# Side-chain swaps in a nanobody against an aspartic protease

The target was a clan AA aspartic protease from Methanomicrobia, or possibly one domain of it: MIEGFVNDGLEPMVELELITEGETEKIFAVVDTGFNGHLCLAENQIDKMDLTYVGTDLFELGNGEVVENDVFSGRIIFDERECDVLTIISTSPDVLIGTSLLKTKTFLVDFVDRKVRIKDKEARQ

The starting binder was a 116-residue nanobody: QVQLQESGGGLVQAGGSLRLSCAASGNIDSIILTGWYRQAPGKEREFVAGILGGGTFYADSVKGRFTISRDNAKNTVYLQMNSLKPEDTAVYYCAALDDDELRWYWGQGTQVTVSS

This is the structural model for those sequences.
Amino acid sequence: MIEGFVNDGLEPMVELELITEGETEKIFAVVDTGFNGHLCLAENQIDKMDLTYVGTDLFELGNGEVVENDVFSGRIIFDERECDVLTIISTSPDVLIGTSLLKTKTFLVDFVDRKVRIKDKEARQ
Amino acid sequence: QVQLQESGGGLVQAGGSLRLSCAASGNIDSIILTGWYRQAPGKEREFVAGILGGGTFYADSVKGRFTISRDNAKNTVYLQMNSLKPEDTAVYYCAALDDDELRWYWGQGTQVTVSS
């Protein structure tokens, strides 16, 4: 289970660990349900993760233009588990977690208490 | 689980051609990327070519010489290697990323040797 918080901008925040050269670094990321990928790194975070180029993907912008964005493979610790993920790199200062990391989990946001929880669906045995 | 089986490697003279195959089996419905990587002795493994979403992608060192393709009916990804150079000598690995398990699966590799 991951516990996080809602920041002053009303964004759900969680911690994850980026892996580089066998070492880890903890960072905060915004959980963005509008992003369908695994991870979007900020440019200033790229040195904190061992990245391997794995291709390019096409994205459609809001104006209908199609742009090519480089895709990298890297490794994180998420919910106490080492995961192989795909990431893009953005000029935004925010690191994003997308819905592809959440597809087997429940994501709960309490805007009153400013709490976030991400956990596996409990089996009700 | 995903199983990947490479085939088609061998010895070829410079300027020759080879076609590698990667057959995928098992729980393949959640594979989001299939690609080819290579490792020469004493070097790190490097990306060669991949299929991600609807697009194909190549390392600069092979662009224009290598072509990656997929046969949907056979769940097989191919690497057509033309105009081979001695620098292309390596073990070639097929790899696939499973989006449900968030892990890479790798084949055992196939040797490609390009003699001058």

The site lay mainly on target strands, at T52 to D57, V71, S73 and R81 to L86, joined by loop residues H38 and K103 and helical L101. The binder's CDR1, CDR2 and framework F47 covered a largely nonpolar patch including target V54, V71 and L86. CDR3 formed backbone hydrogen bonds with target D84 and salt bridges with target K103.

Numbering runs sequentially along each chain and follows no antibody scheme. Every structure and outcome here was computed, and none was measured. Each variant was made from, and compared with, the best design so far, called the incumbent.

## 1. R103V

As a result of R103V, predicted affinity was lost. Binder R103 had only grazed target D84, and valine grazed target R81 and D84, so the contacts did not explain the loss. The starting design stayed.

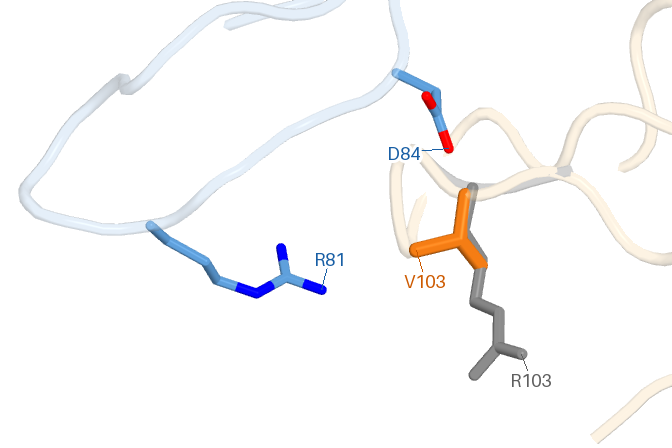
R103V near target R81 and D84, with the old side chain gray, the new one orange and target residues blue. In every panel, a dashed line is a polar contact in that particular model; the text goes by what most predictions agree on, which may be fewer bonds.

## 2. L33F and L52F

Seemingly, the L33F and L52F variant's modelled affinity was higher than the incumbent's. Binder position 33 kept target V54 but lost L86, while position 52 extended from target V71 to T56, D57 and L86. Binder Y37 gained packing against target T52 and a hydrogen bond to the Y53 backbone, though binder F47 left target V54. The broader ring at 52 may have helped, but neither swap was isolated. Both were carried forward.

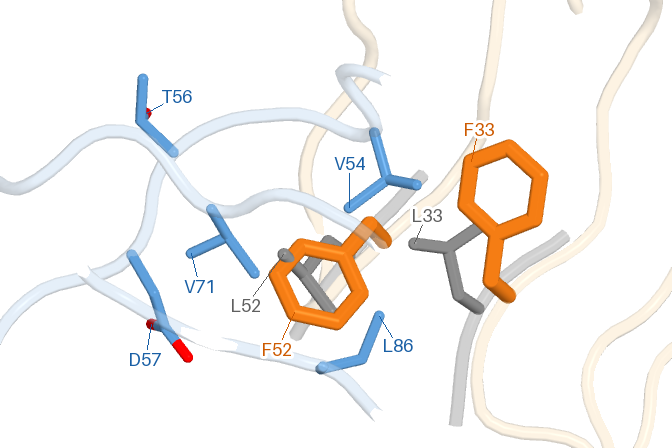
L33F and L52F with target V54, T56, D57, V71 and L86.

## 3. L102F

For L102F, predicted binding was far lower. Binder L102 had rested against target H38 and C83, its backbone hydrogen-bonded to that of D84. The variant could not be placed reliably, perhaps because a rigid ring fitted poorly beside that backbone pairing. Leucine stayed.

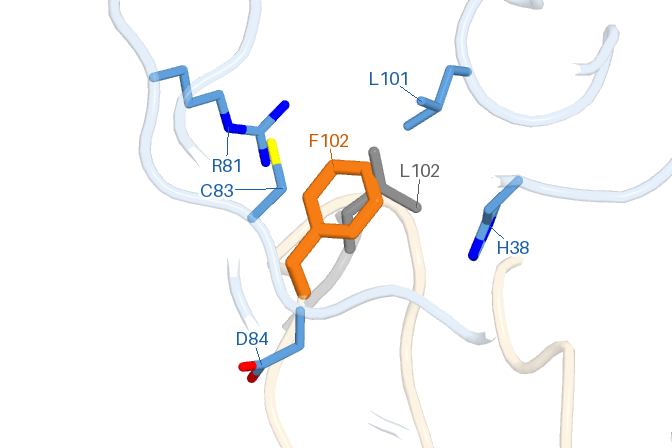
L102F with target H38, R81, C83, D84 and L101.

## 4. L102F and R103S

The thing to know about L102F with R103S is that the pair greatly weakened the modelled interaction. No dependable structure emerged to show what replaced leucine's contacts or arginine's light touch on target D84. Serine did not rescue the phenylalanine, and both were dropped.

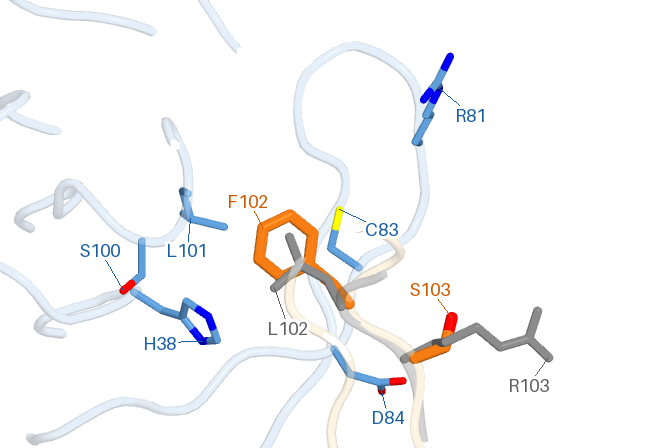
L102F and R103S with target H38, C83, D84 and L101.

## 5. F57T

With F57T swapped in, the nanobody ended up a stronger predicted binder. Phenylalanine had lain against target G55 and T56. Threonine met target Y53 and G55 and hydrogen-bonded to the T56 backbone, while binder F47 regained target V54. A small hydroxyl-bearing side chain probably suited this exposed backbone better than a nonpolar ring. The variant became the incumbent.

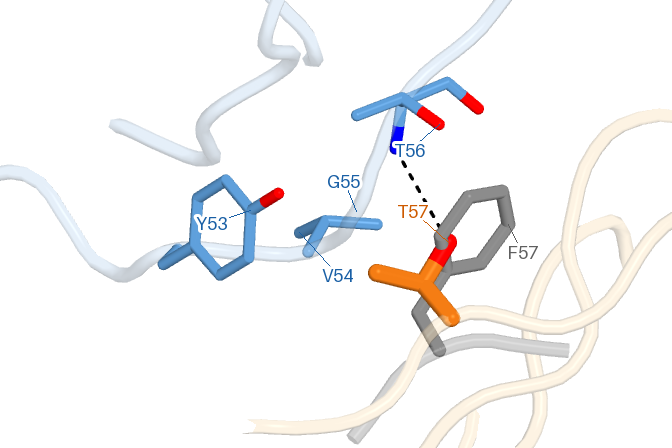
F57T with target Y53, V54, G55 and T56.

## 6. G53S and L102V

Put simply, G53S with L102V was predicted to make the binder stick far less tightly. Binder G53 had only brushed target D57, and the variant's placement was uncertain. Valine may have been too short to replace leucine against target H38 and C83, but losing glycine's flexibility could also have mattered. Neither was kept.

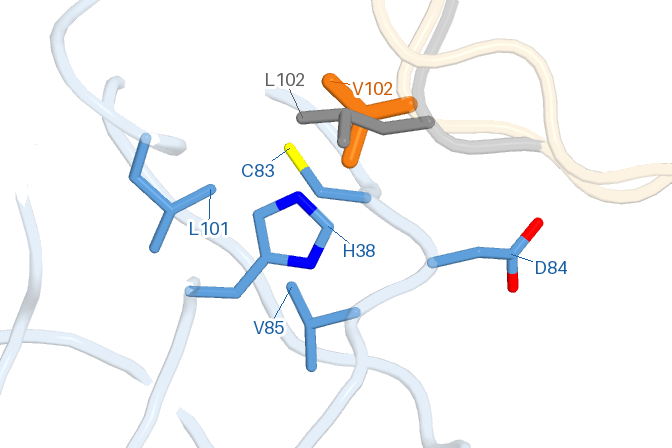
L102V with target H38, C83, D84, V85 and L101.

## 7. L97I

As a result of L97I, computed affinity fell. Leucine had pressed against target L86, whereas isoleucine only skimmed target V54, S73 and L86. Binder L102 gained target D84, V85 and L86, but binder I32 lost its packing, and binder T57 and D99 their hydrogen bonds. Branching nearer the backbone may have shifted the loop. L97 stayed.

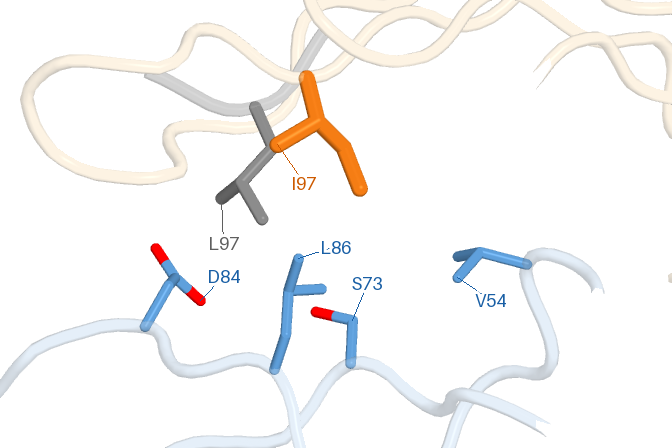
L97I with target V54, S73, D84 and L86.

## 8. L102F

The L102F variant, now carrying T57, had a far lower predicted affinity than the incumbent. Leucine's fit against target H38 and C83 again gave way to an unresolved binding mode. The improved CDR2 had not made the ring tolerable, and the swap was discarded.

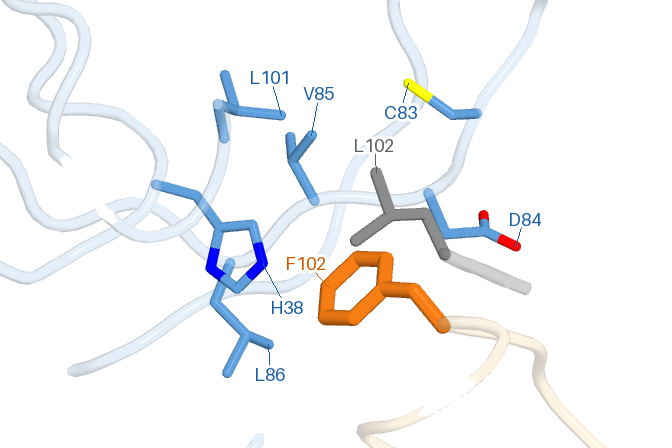
L102F with target H38, C83, D84, V85, L86 and L101.

## 9. L97W

For L97W, modelled binding was much lower. Tryptophan reached target D84 and V85 as well as L86, but binder I32 lost target L86 and binder L102 lost target C83. The bulky indole may have won its contacts by displacing its neighbours. The incumbent stood.

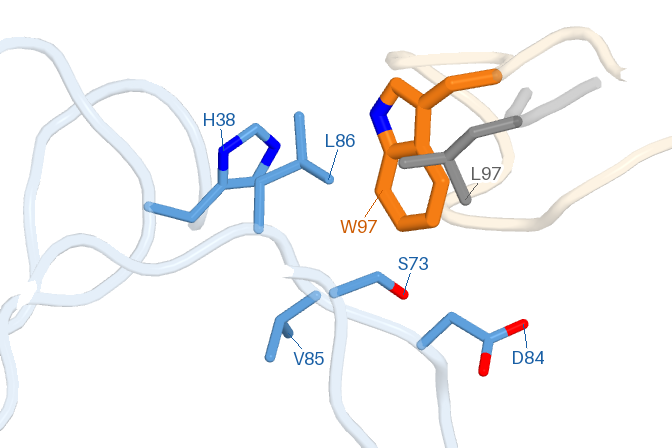
L97W with target H38, S73, D84, V85 and L86.

## 10. W104L

The thing to know about W104L is that it strengthened the predicted interaction. Leucine retained the packing and backbone hydrogen bond with target D84, but gave up tryptophan's contacts with target V54 and S73, including a hydrogen bond to the latter. The contacts did not explain the gain, though they suggested the large ring was dispensable. L104 was carried forward.

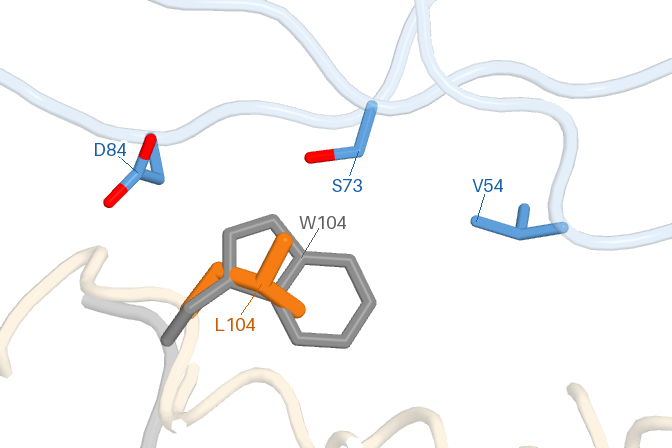
W104L with target V54, S73 and D84.

## 11. T57V and L102W

With T57V and L102W swapped in, the nanobody ended up a far weaker predicted binder. Valine, lacking a hydroxyl, lost the bond to target T56 and kept only Y53. Tryptophan kept target H38 but lost C83, L101 and the D84 backbone pairing. Binder D100 also lost its salt bridge, and binder F47 left target V54. Either swap could have been responsible, and both were dropped.

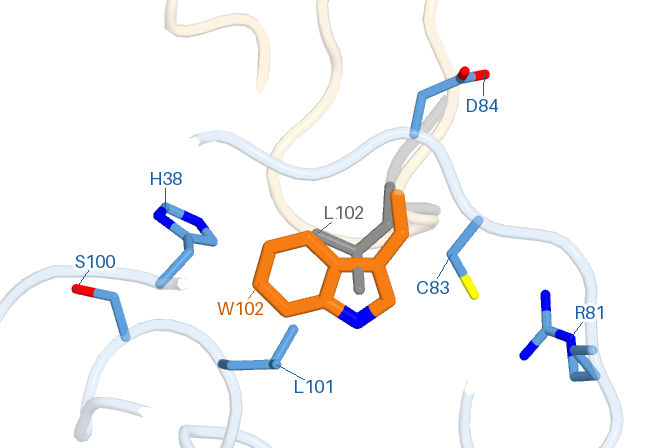
L102W with target H38, C83, D84 and L101.

## 12. F33V and R103K

Put simply, F33V with R103K was predicted to leave the binder sticking about as before. Valine held target V54 and added L86, while lysine, like arginine, hardly met target D84. Each swap preserved nonpolar character or charge, which may explain the tolerance. The incumbent was retained.

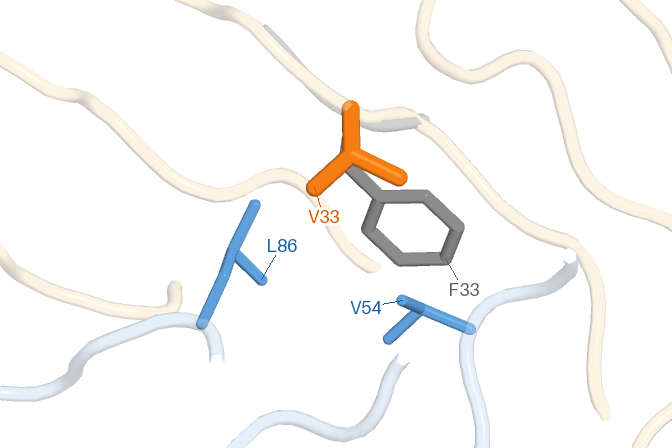
F33V with target V54 and L86.

## 13. T57N and R103T

As a result of T57N and R103T, predicted affinity was essentially neither gained nor lost. Asparagine left target Y53 but kept G55 and the T56 backbone bond, adding another hydrogen bond to T56. Binder F52 also gained target T56, while binder T103 only grazed target R81 and D84. Another small polar residue thus seemed acceptable at 57, but neither swap was adopted.

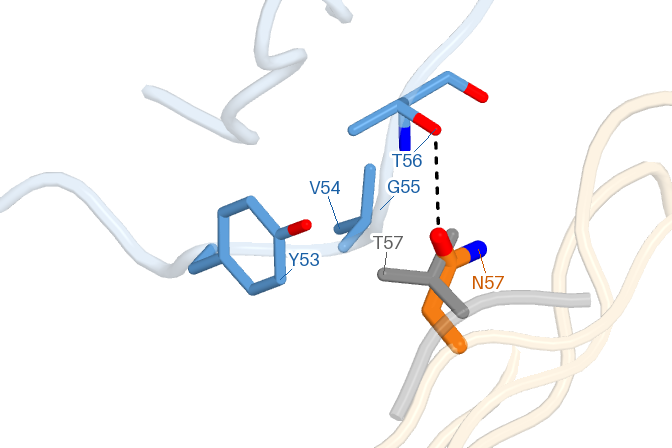
T57N with target Y53, V54, G55 and T56.

## 14. T57Y and D99I

The T57Y and D99I variant's computed affinity was far below the incumbent's. No trustworthy arrangement was found for the complex. Isoleucine could not reproduce binder D99's hydrogen bond to target H38 or its salt bridge with target K103, and tyrosine returned bulk to binder position 57. Their effects could not be separated, and both were rejected.

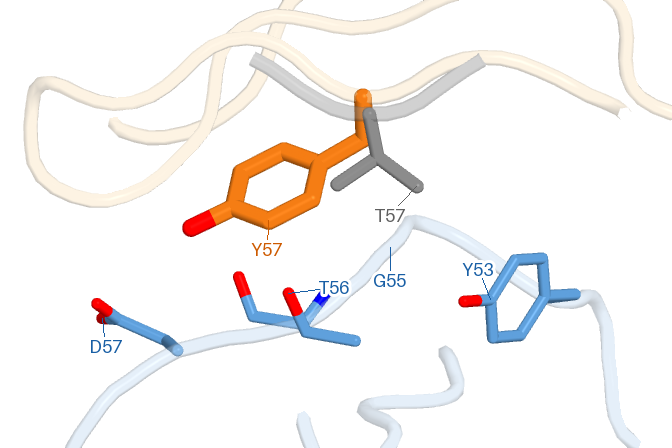
T57Y laid onto the earlier design's pose, with target Y53, G55, T56 and D57.

## 15. F52L and L97F

For F52L with L97F, predicted binding was higher. Binder position 52, leucine again, kept target D57 and V71 but released L86. Position 97 added target H38 and V85 to D84 and L86. Phenylalanine may have filled this space without tryptophan's crowding, possibly helped by the smaller residue at 52. The pair shared the credit and entered the incumbent.

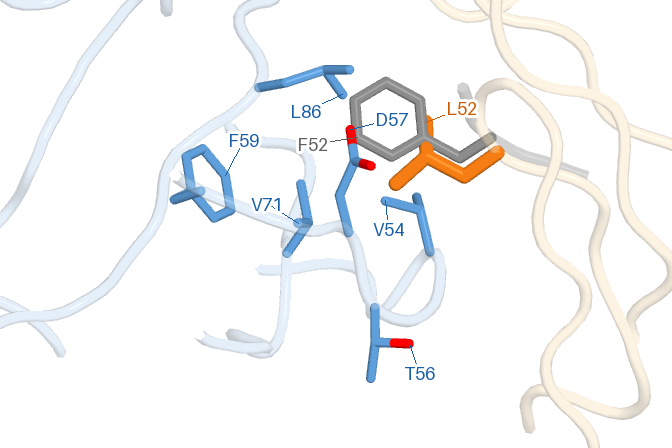
F52L with target T56, D57, V71 and L86.

## 16. F97P and L102F

The thing to know about F97P with L102F is that the pair sharply weakened the modelled interaction. The binder had no convincing placement. Proline removed the ring that had spanned target H38 and D84 to L86, but L102F had already been damaging alone, so proline's share was unknown. Neither was kept.

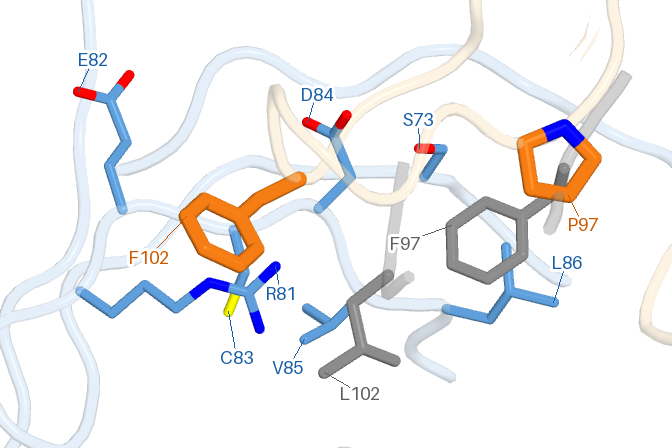
F97P and L102F laid onto the earlier design's pose, with target S73 and R81 to L86.

## 17. R103K

With R103K swapped in, the nanobody was predicted to bind much like the incumbent. Both positively charged side chains merely brushed target D84, consistent with a peripheral role. R103 stayed.

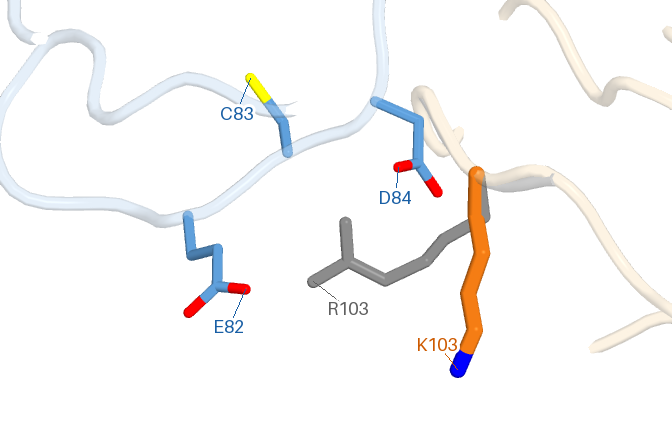
R103K with target E82, C83 and D84.

## The resulting design

The best design carried L33F, F57T, L97F and W104L, and was predicted to bind far better than the start, with a confidently modelled interface: QVQLQESGGGLVQAGGSLRLSCAASGNIDSIIFTGWYRQAPGKEREFVAGILGGGTTYADSVKGRFTISRDNAKNTVYLQMNSLKPEDTAVYYCAAFDDDELRLYWGQGTQVTVSS

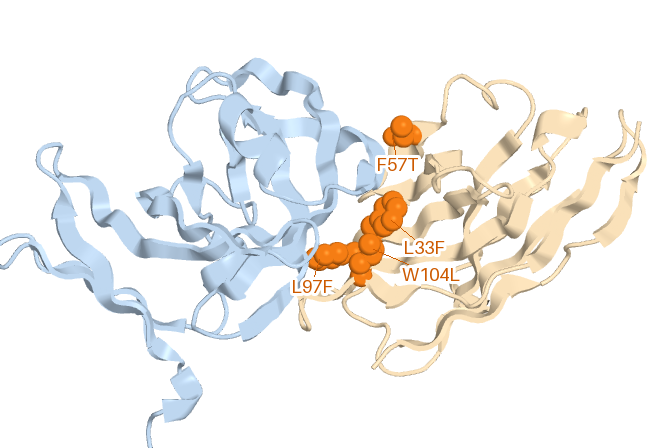
The final complex, with the target pale blue, the binder pale orange and side chains that differ from the start as orange spheres.

## What this target wants

The predictions favored a CDR3 held against target D84 through the backbones of binder positions 102 and 104. Leucine was preferred at both: it beat tryptophan at 104, and every variant replacing it at 102 fared far worse, although only phenylalanine was tested alone. Acidic binder residues at 99 and 100 complemented target K103. Binder F97, introduced together with L52, covered target H38 and D84 to L86.

Elsewhere, the models favored a small polar side chain at binder position 57, able to hydrogen-bond to the target T56 backbone. Nonpolar binder residues at 32, 33, 47 and 52 covered target V54, V71 and L86, while framework Y37 bonded to the target Y53 backbone.

The predictions argued against resizing binder residue 102, placing isoleucine or tryptophan at 97, or placing valine at 103. Overall, they favored side chains that fitted while preserving their neighbours' packing and hydrogen bonds.